Student: The target is a bacterial DUF4258 domain-containing protein.

Target sequence: MTERKISAHARAQAARRGIDEATLTRIAEQPEQVVEVRPGREVRQSRIQDPTEGKGYLVRVFVDIDAGQETVITVYKTSKIAKYWRAS

Starting nanobody, numbered sequentially along the chain: EVQLVESGGGVVQPGGSLRLSCAASGFTFSIHDMAWYRQAAGIERELIASITRNGSTKYVDSVKGRFTISRDNSENTMYLQMNSLRAEDTGLYYCAREKTYGAKENYWGQGTLVTVSS

In silico complex, binder last:
Amino acid sequence: MTERKISAHARAQAARRGIDEATLTRIAEQPEQVVEVRPGREVRQSRIQDPTEGKGYLVRVFVDIDAGQETVITVYKTSKIAKYWRAS
Amino acid sequence: EVQLVESGGGVVQPGGSLRLSCAASGFTFSIHDMAWYRQAAGIERELIASITRNGSTKYVDSVKGRFTISRDNSENTMYLQMNSLRAEDTGLYYCAREKTYGAKENYWGQGTLVTVSS
């Protein structure tokens, strides 16, 4: 397992958006898609079904990688999946 | 920093075998697609085999049945087993991390030389 820090900002954003840490960790470890923002920064994203809303959303986990160490810098949750989902 | 280090190249007779390794660091290996490319003298670097993070593989026709790409995510290592080698397999073999969405190009290793000579 790669060591991964979760910044205080990312924890606050996850809490505000109702994303528990288990979900955040699962996406960071096993994302459906990886999108490179720049060398050393990437978005790890997965589609999640929300049983209370009856529809899906996309959770986007922003990760900085420096010298093999990972930091989750923020997280974003959106129902506008098509805006961010990448066709293969 | 993304680093890809190939090893296992050498000189072998036609019909022989070699196993190449690519040690990866500086990124999360298990969530990236990987590939082997080769470059013969005077020829553009060509894709020969690829493997997705989920283990799905693809090969160009010239190596199908002779080469096997594999990966070990626990060791951050990709492999290329090369059997039934031919003179035309001679060249530099490069490990690549395939570009993801938003990236401009693959990340490349330095290459390992394979020489097949009789």

Every structure and binding effect here is computed rather than measured.

What happens with Y101→E in the binder's CDR3?

Tutor: The starting design has no reliable pose, so Y101 has no assignable partners. The mutant ranks lower. Its pose is also uncertain, leaving the result unexplained, and the start remains the incumbent, the best design so far.

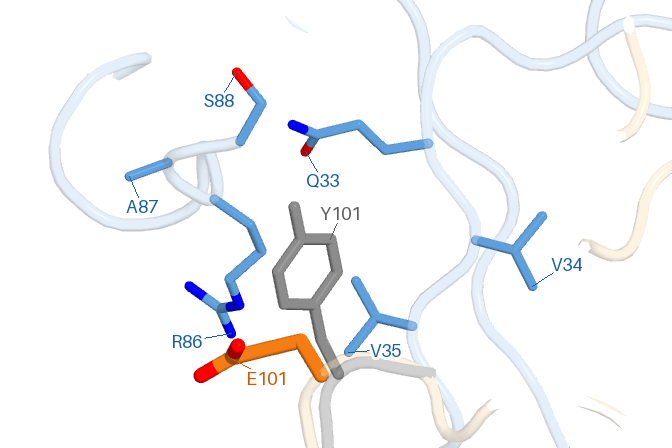
Y101→E near target V35, R86 and A87, with the old side chain gray, the new one orange and target residues blue. In every panel, a dashed line is a polar contact in that particular model; the description keeps to bonds found in a majority of the models.

Student: And T100→H, next door?

Tutor: T100's partners are equally unclear. The substitution is disfavored by the calculation and dropped. Neither design settles on the target, so contacts cannot say why.

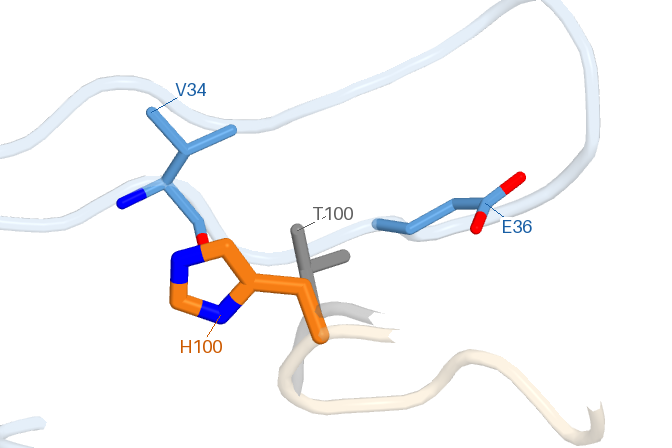
T100→H with target V34 and E36.

Student: What about G26→N in CDR1?

Tutor: G26 has no defined contacts either. This mutant comes out ahead in the prediction and becomes the incumbent. It adopts a definite pose, with N26 against target loop residue A67. That contact may help, as may replacing a flexible glycine.

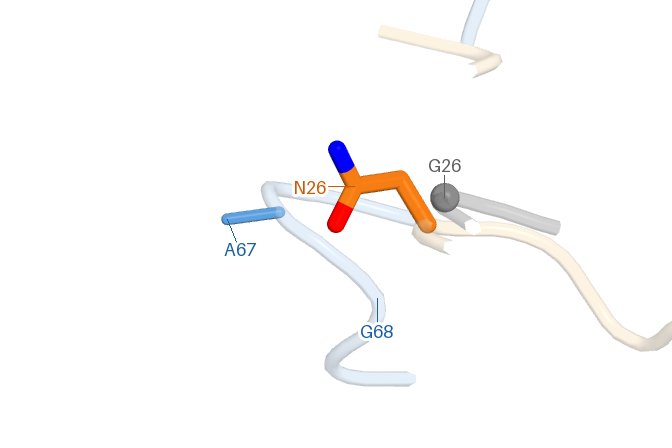
G26→N with target A67 and G68.

Student: With N26 kept, how does R53→D in CDR2 fare?

Tutor: R53 hydrogen-bonds to the target backbone at P31 and E32. The substitution is predicted to impair binding severely, and the pose becomes uncertain. Arginine can donate hydrogen bonds to backbone carbonyls, whereas aspartate is shorter, cannot donate, and may be repelled by the target's acidic E32.

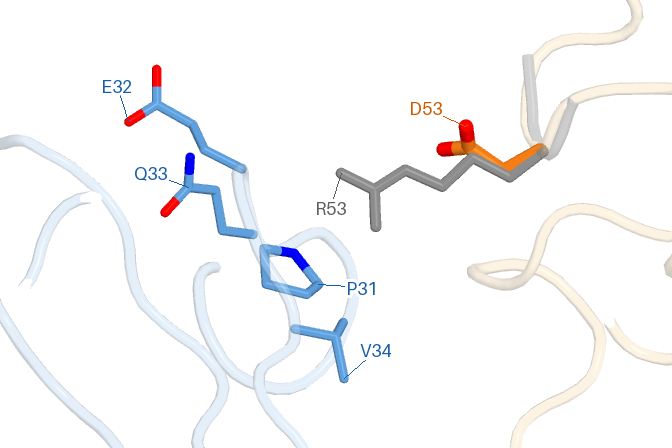
R53→D laid onto the earlier design's pose, with target P31 and E32.

Student: What does S30→R do in CDR1?

Tutor: S30 has no consistent partner on the target. The mutant ranks about level with the incumbent, so serine stays. The arginine lands near target R4, another positive charge, which probably leaves it little to gain.

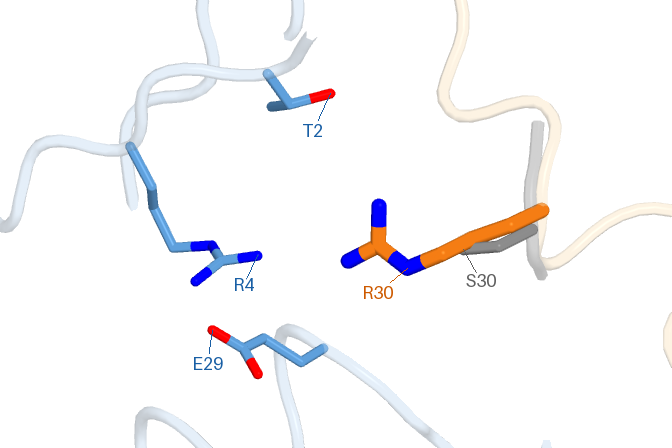
S30→R with target T2, R4 and E29.

Student: What if T100→H is made with N26 present?

Tutor: Here T100 just grazes target V34 and E36. Histidine again comes out behind in the prediction, and the mutant has no dependable pose. Its bulkier polar ring may fit poorly against this target strand.

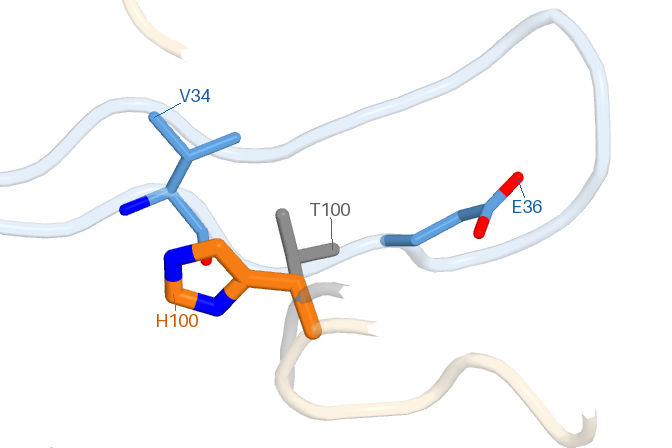
T100→H in the N26 background, with target V34 and E36.

Student: How about Y101→F?

Tutor: Y101 rests against target V35, R86 and A87 and hydrogen-bonds to the backbone of A87 and S88, while its own backbone pairs with that of target E36. Predicted binding is essentially unchanged, and tyrosine stays. Phenylalanine loses the bonds to A87 and S88 but keeps the backbone pairing and packing, and also leans on target Q33 and S88. The ring seems to matter more than the hydroxyl.

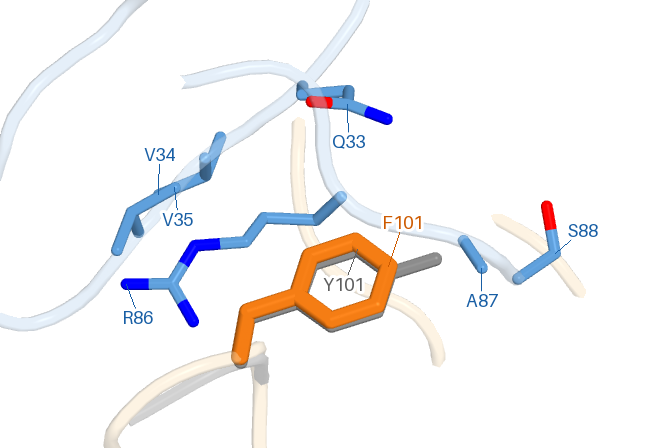
Y101→F with target Q33, V35, R86, A87 and S88.

Student: And R53→N?

Tutor: This again replaces the arginine bonded to the backbone of target P31 and E32. The mutant ranks lower and cannot be placed reliably. Asparagine is neutral and can donate hydrogen bonds, which may explain why it costs less than aspartate, but it lacks arginine's reach and charge.

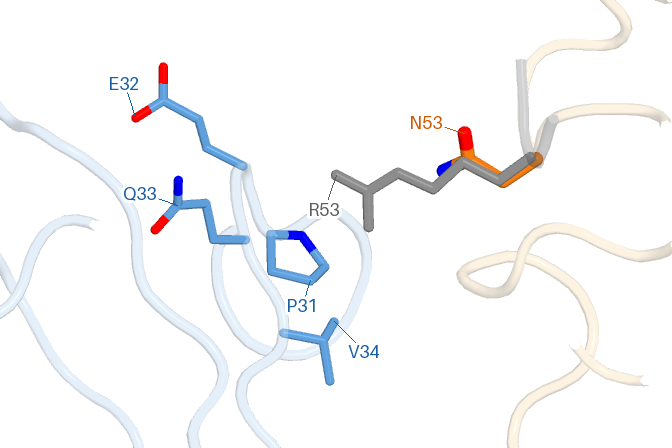
R53→N with target P31 and E32.

Student: What comes of Y107→V in CDR3?

Tutor: Y107 lies against target E36 and hydrogen-bonds to it. The calculation disfavors valine, and no clear binding mode remains. A short hydrocarbon side chain cannot make that bond and probably falls short of the glutamate.

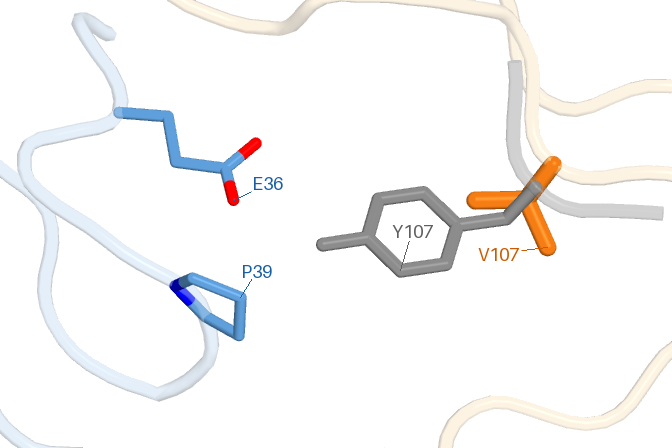
Y107→V with target E36 and P39.

Student: What about R97→F, at the base of CDR3?

Tutor: R97 makes only glancing contact with target E36. Even so, the mutant comes out far behind in the prediction, with its pose unresolved. The positive charge may matter near that glutamate, or arginine may support the loop's shape. The light contact alone does not explain so large a loss.

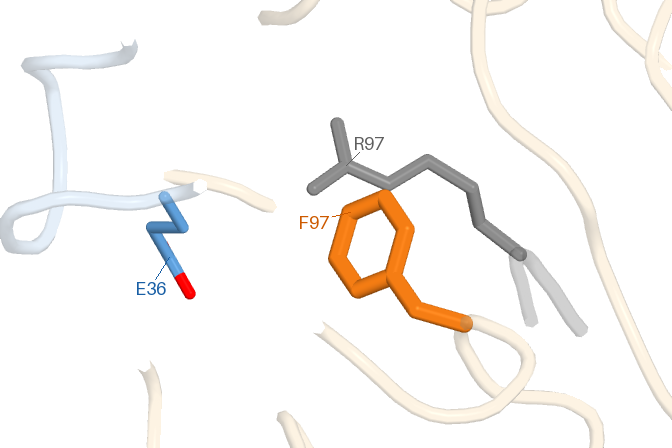
R97→F with target E36.

Student: And A103→T in the same loop?

Tutor: A103 nestles against target E36. Threonine is predicted to impair binding, and the binder no longer has a well-defined position. There may be too little room for a branched side chain.

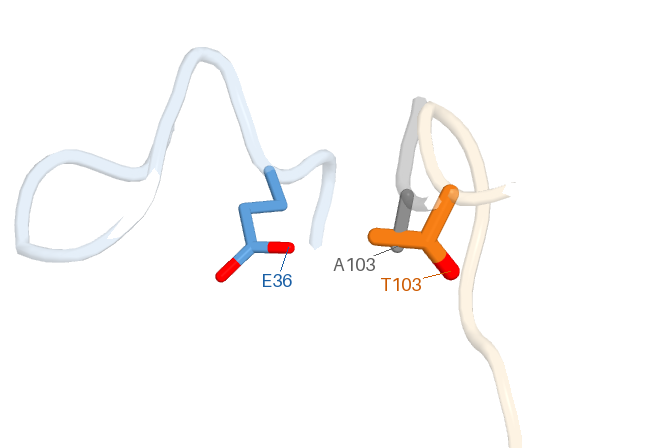
A103→T with target E36.

Student: How does Y101→Q compare with the incumbent?

Tutor: It removes the ring lying against target V35, R86 and A87. The mutant ranks lower and yields no trustworthy pose. With glutamate also disfavored and phenylalanine tolerated, the likely requirement is a broad aromatic surface.

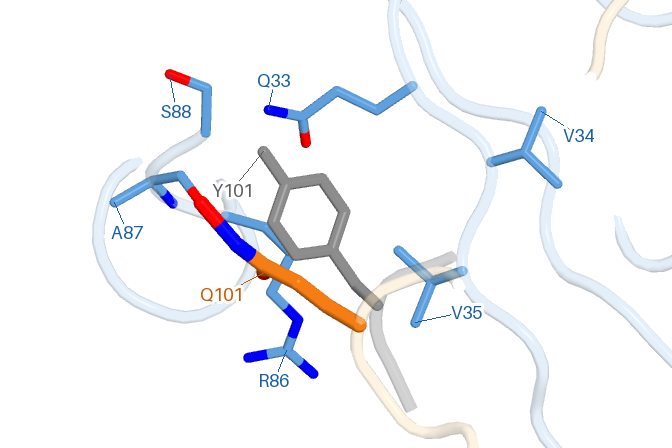
Y101→Q with target V35, R86 and A87.

Student: What happens with T100→V?

Tutor: T100 only brushes target V34 and E36. With valine the modelled interface improves greatly, and this mutant becomes the incumbent. V100 sits against target V34, V35 and E36. Valine keeps threonine's branched shape but swaps the hydroxyl for a methyl, which probably suits the target's valines without adding histidine's bulk.

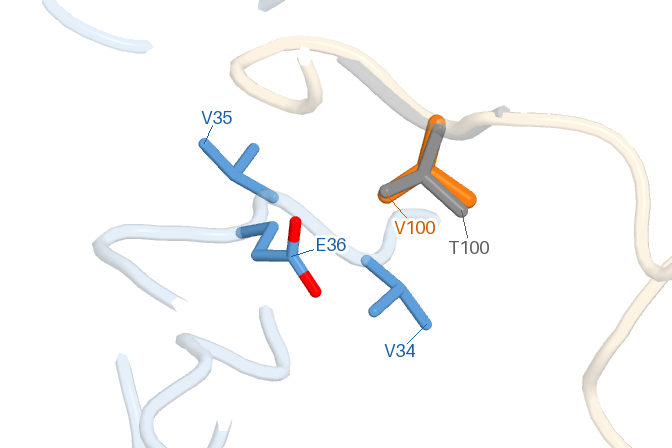
T100→V with target V34, V35 and E36.

Student: With N26 and V100 in place, what does T28→Y do in CDR1?

Tutor: T28 hydrogen-bonds to target R44 and E70. Tyrosine is favored by the calculation and joins the incumbent. It gives up those bonds, forms one to the backbone of target helix residue E29, and lies against E29 and R44. Its longer reach and broader packing surface plausibly outweigh what is lost.

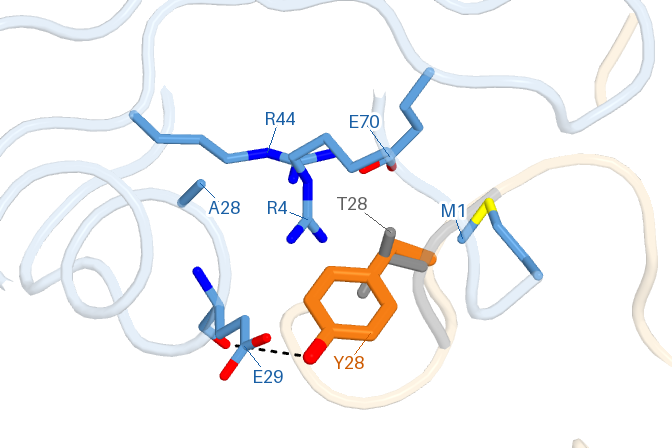
T28→Y with target E29, R44 and E70.

Student: And A103→Y?

Tutor: A103 still sits against target E36. The modelled interface deteriorates sharply, so alanine stays. Y103 contacts target E36 and P39 and makes a backbone-to-backbone hydrogen bond with E36, but the binder's V100 loses its packing against target V34 and V35. Together with the threonine result, this suggests that extra bulk here disturbs how CDR3 sits.

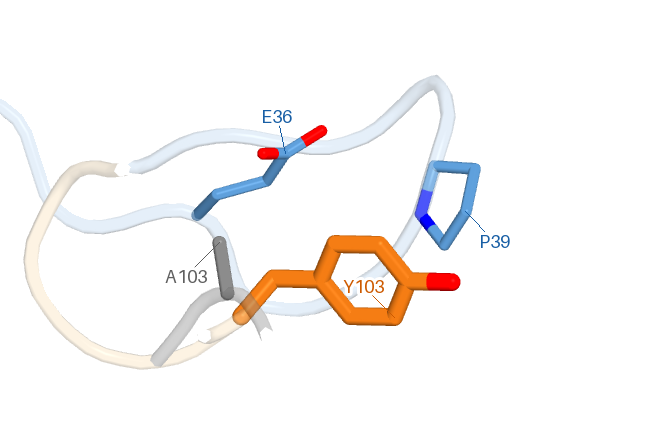
A103→Y with target E36 and P39.

Student: How about H32→Y in CDR1?

Tutor: H32 has only faint contact with target V34 and E42. The prediction is roughly a tie, and histidine stays. Y32 gains a hydrogen bond to E42, but binder I31 loses contact with target V34. Target E36 also loses its packing with Y107 and the salt bridge it has with R97 in the incumbent. The gain and losses may cancel.

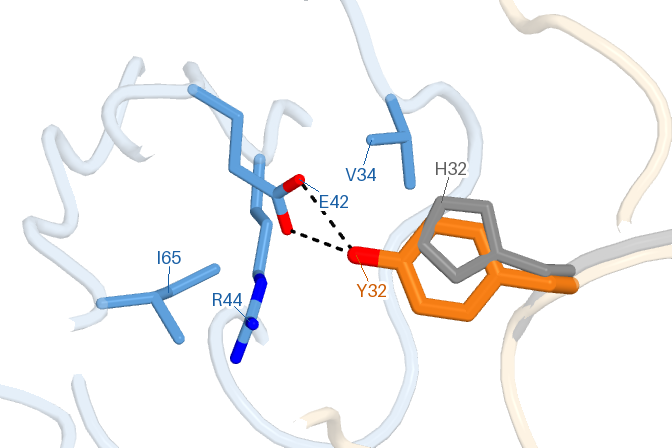
H32→Y with target V34 and E42.

Student: What does Y107→F do?

Tutor: It removes the hydroxyl from the tyrosine that touches and hydrogen-bonds to target E36. The mutant ranks far lower. F107 keeps no lasting contact with the target, and the salt bridge between binder R97 and E36 disappears too. Since valine is also disfavored, the hydroxyl probably helps organize the contacts around this glutamate.

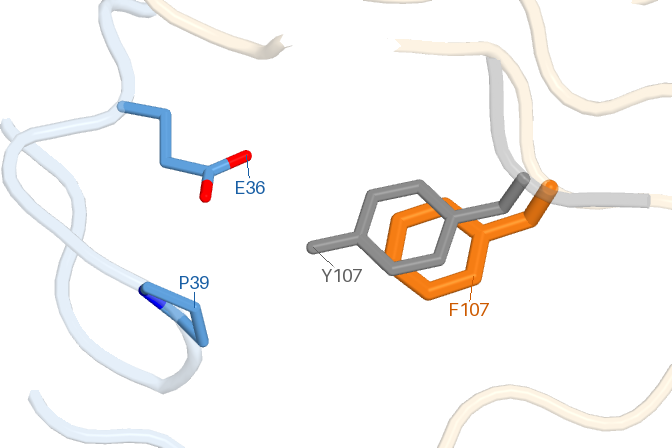
Y107→F with target E36 and P39.

Student: Which design is best overall?

Tutor: The one carrying G26→N, T28→Y and T100→V. It ranks far higher than the start, and its interface is predicted with confidence.

Its sequence: EVQLVESGGGVVQPGGSLRLSCAASNFYFSIHDMAWYRQAAGIERELIASITRNGSTKYVDSVKGRFTISRDNSENTMYLQMNSLRAEDTGLYYCAREKVYGAKENYWGQGTLVTVSS

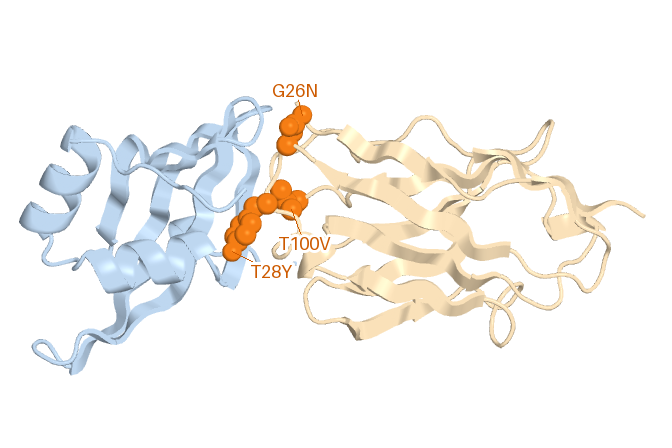
The final complex, with the target pale blue, the binder pale orange and the side chains that differ from the start as orange spheres.

Student: So what does this target want from a binder?

Tutor: The predictions favor a CDR3 fitted closely to the target strand from V34 to E36. That means a compact hydrophobic side chain at binder position 100, and an aromatic ring at 101 lying against target V35 and R86 while its backbone pairs with E36. Around that glutamate, they favor the binder's R97 for a salt bridge, Y107 for a hydrogen bond and a small A103 for close packing.

In CDR2, they favor the long, positive R53, which reaches the target backbone at P31 and E32. In CDR1, they favor N26 against target A67 and Y28 against target E29 and R44. Binder I31 also rests on target P31, V34 and R44, though no substitution tests it.

The calculation argues against histidine at 100, nonaromatic polar residues at 101, added bulk at 103, short or acidic residues at 53, phenylalanine at 97 and losing the hydroxyl at 107. It finds no benefit in a positive charge beside target R4, or in new contacts that cost the binder its existing ones along the V34 to E36 strand.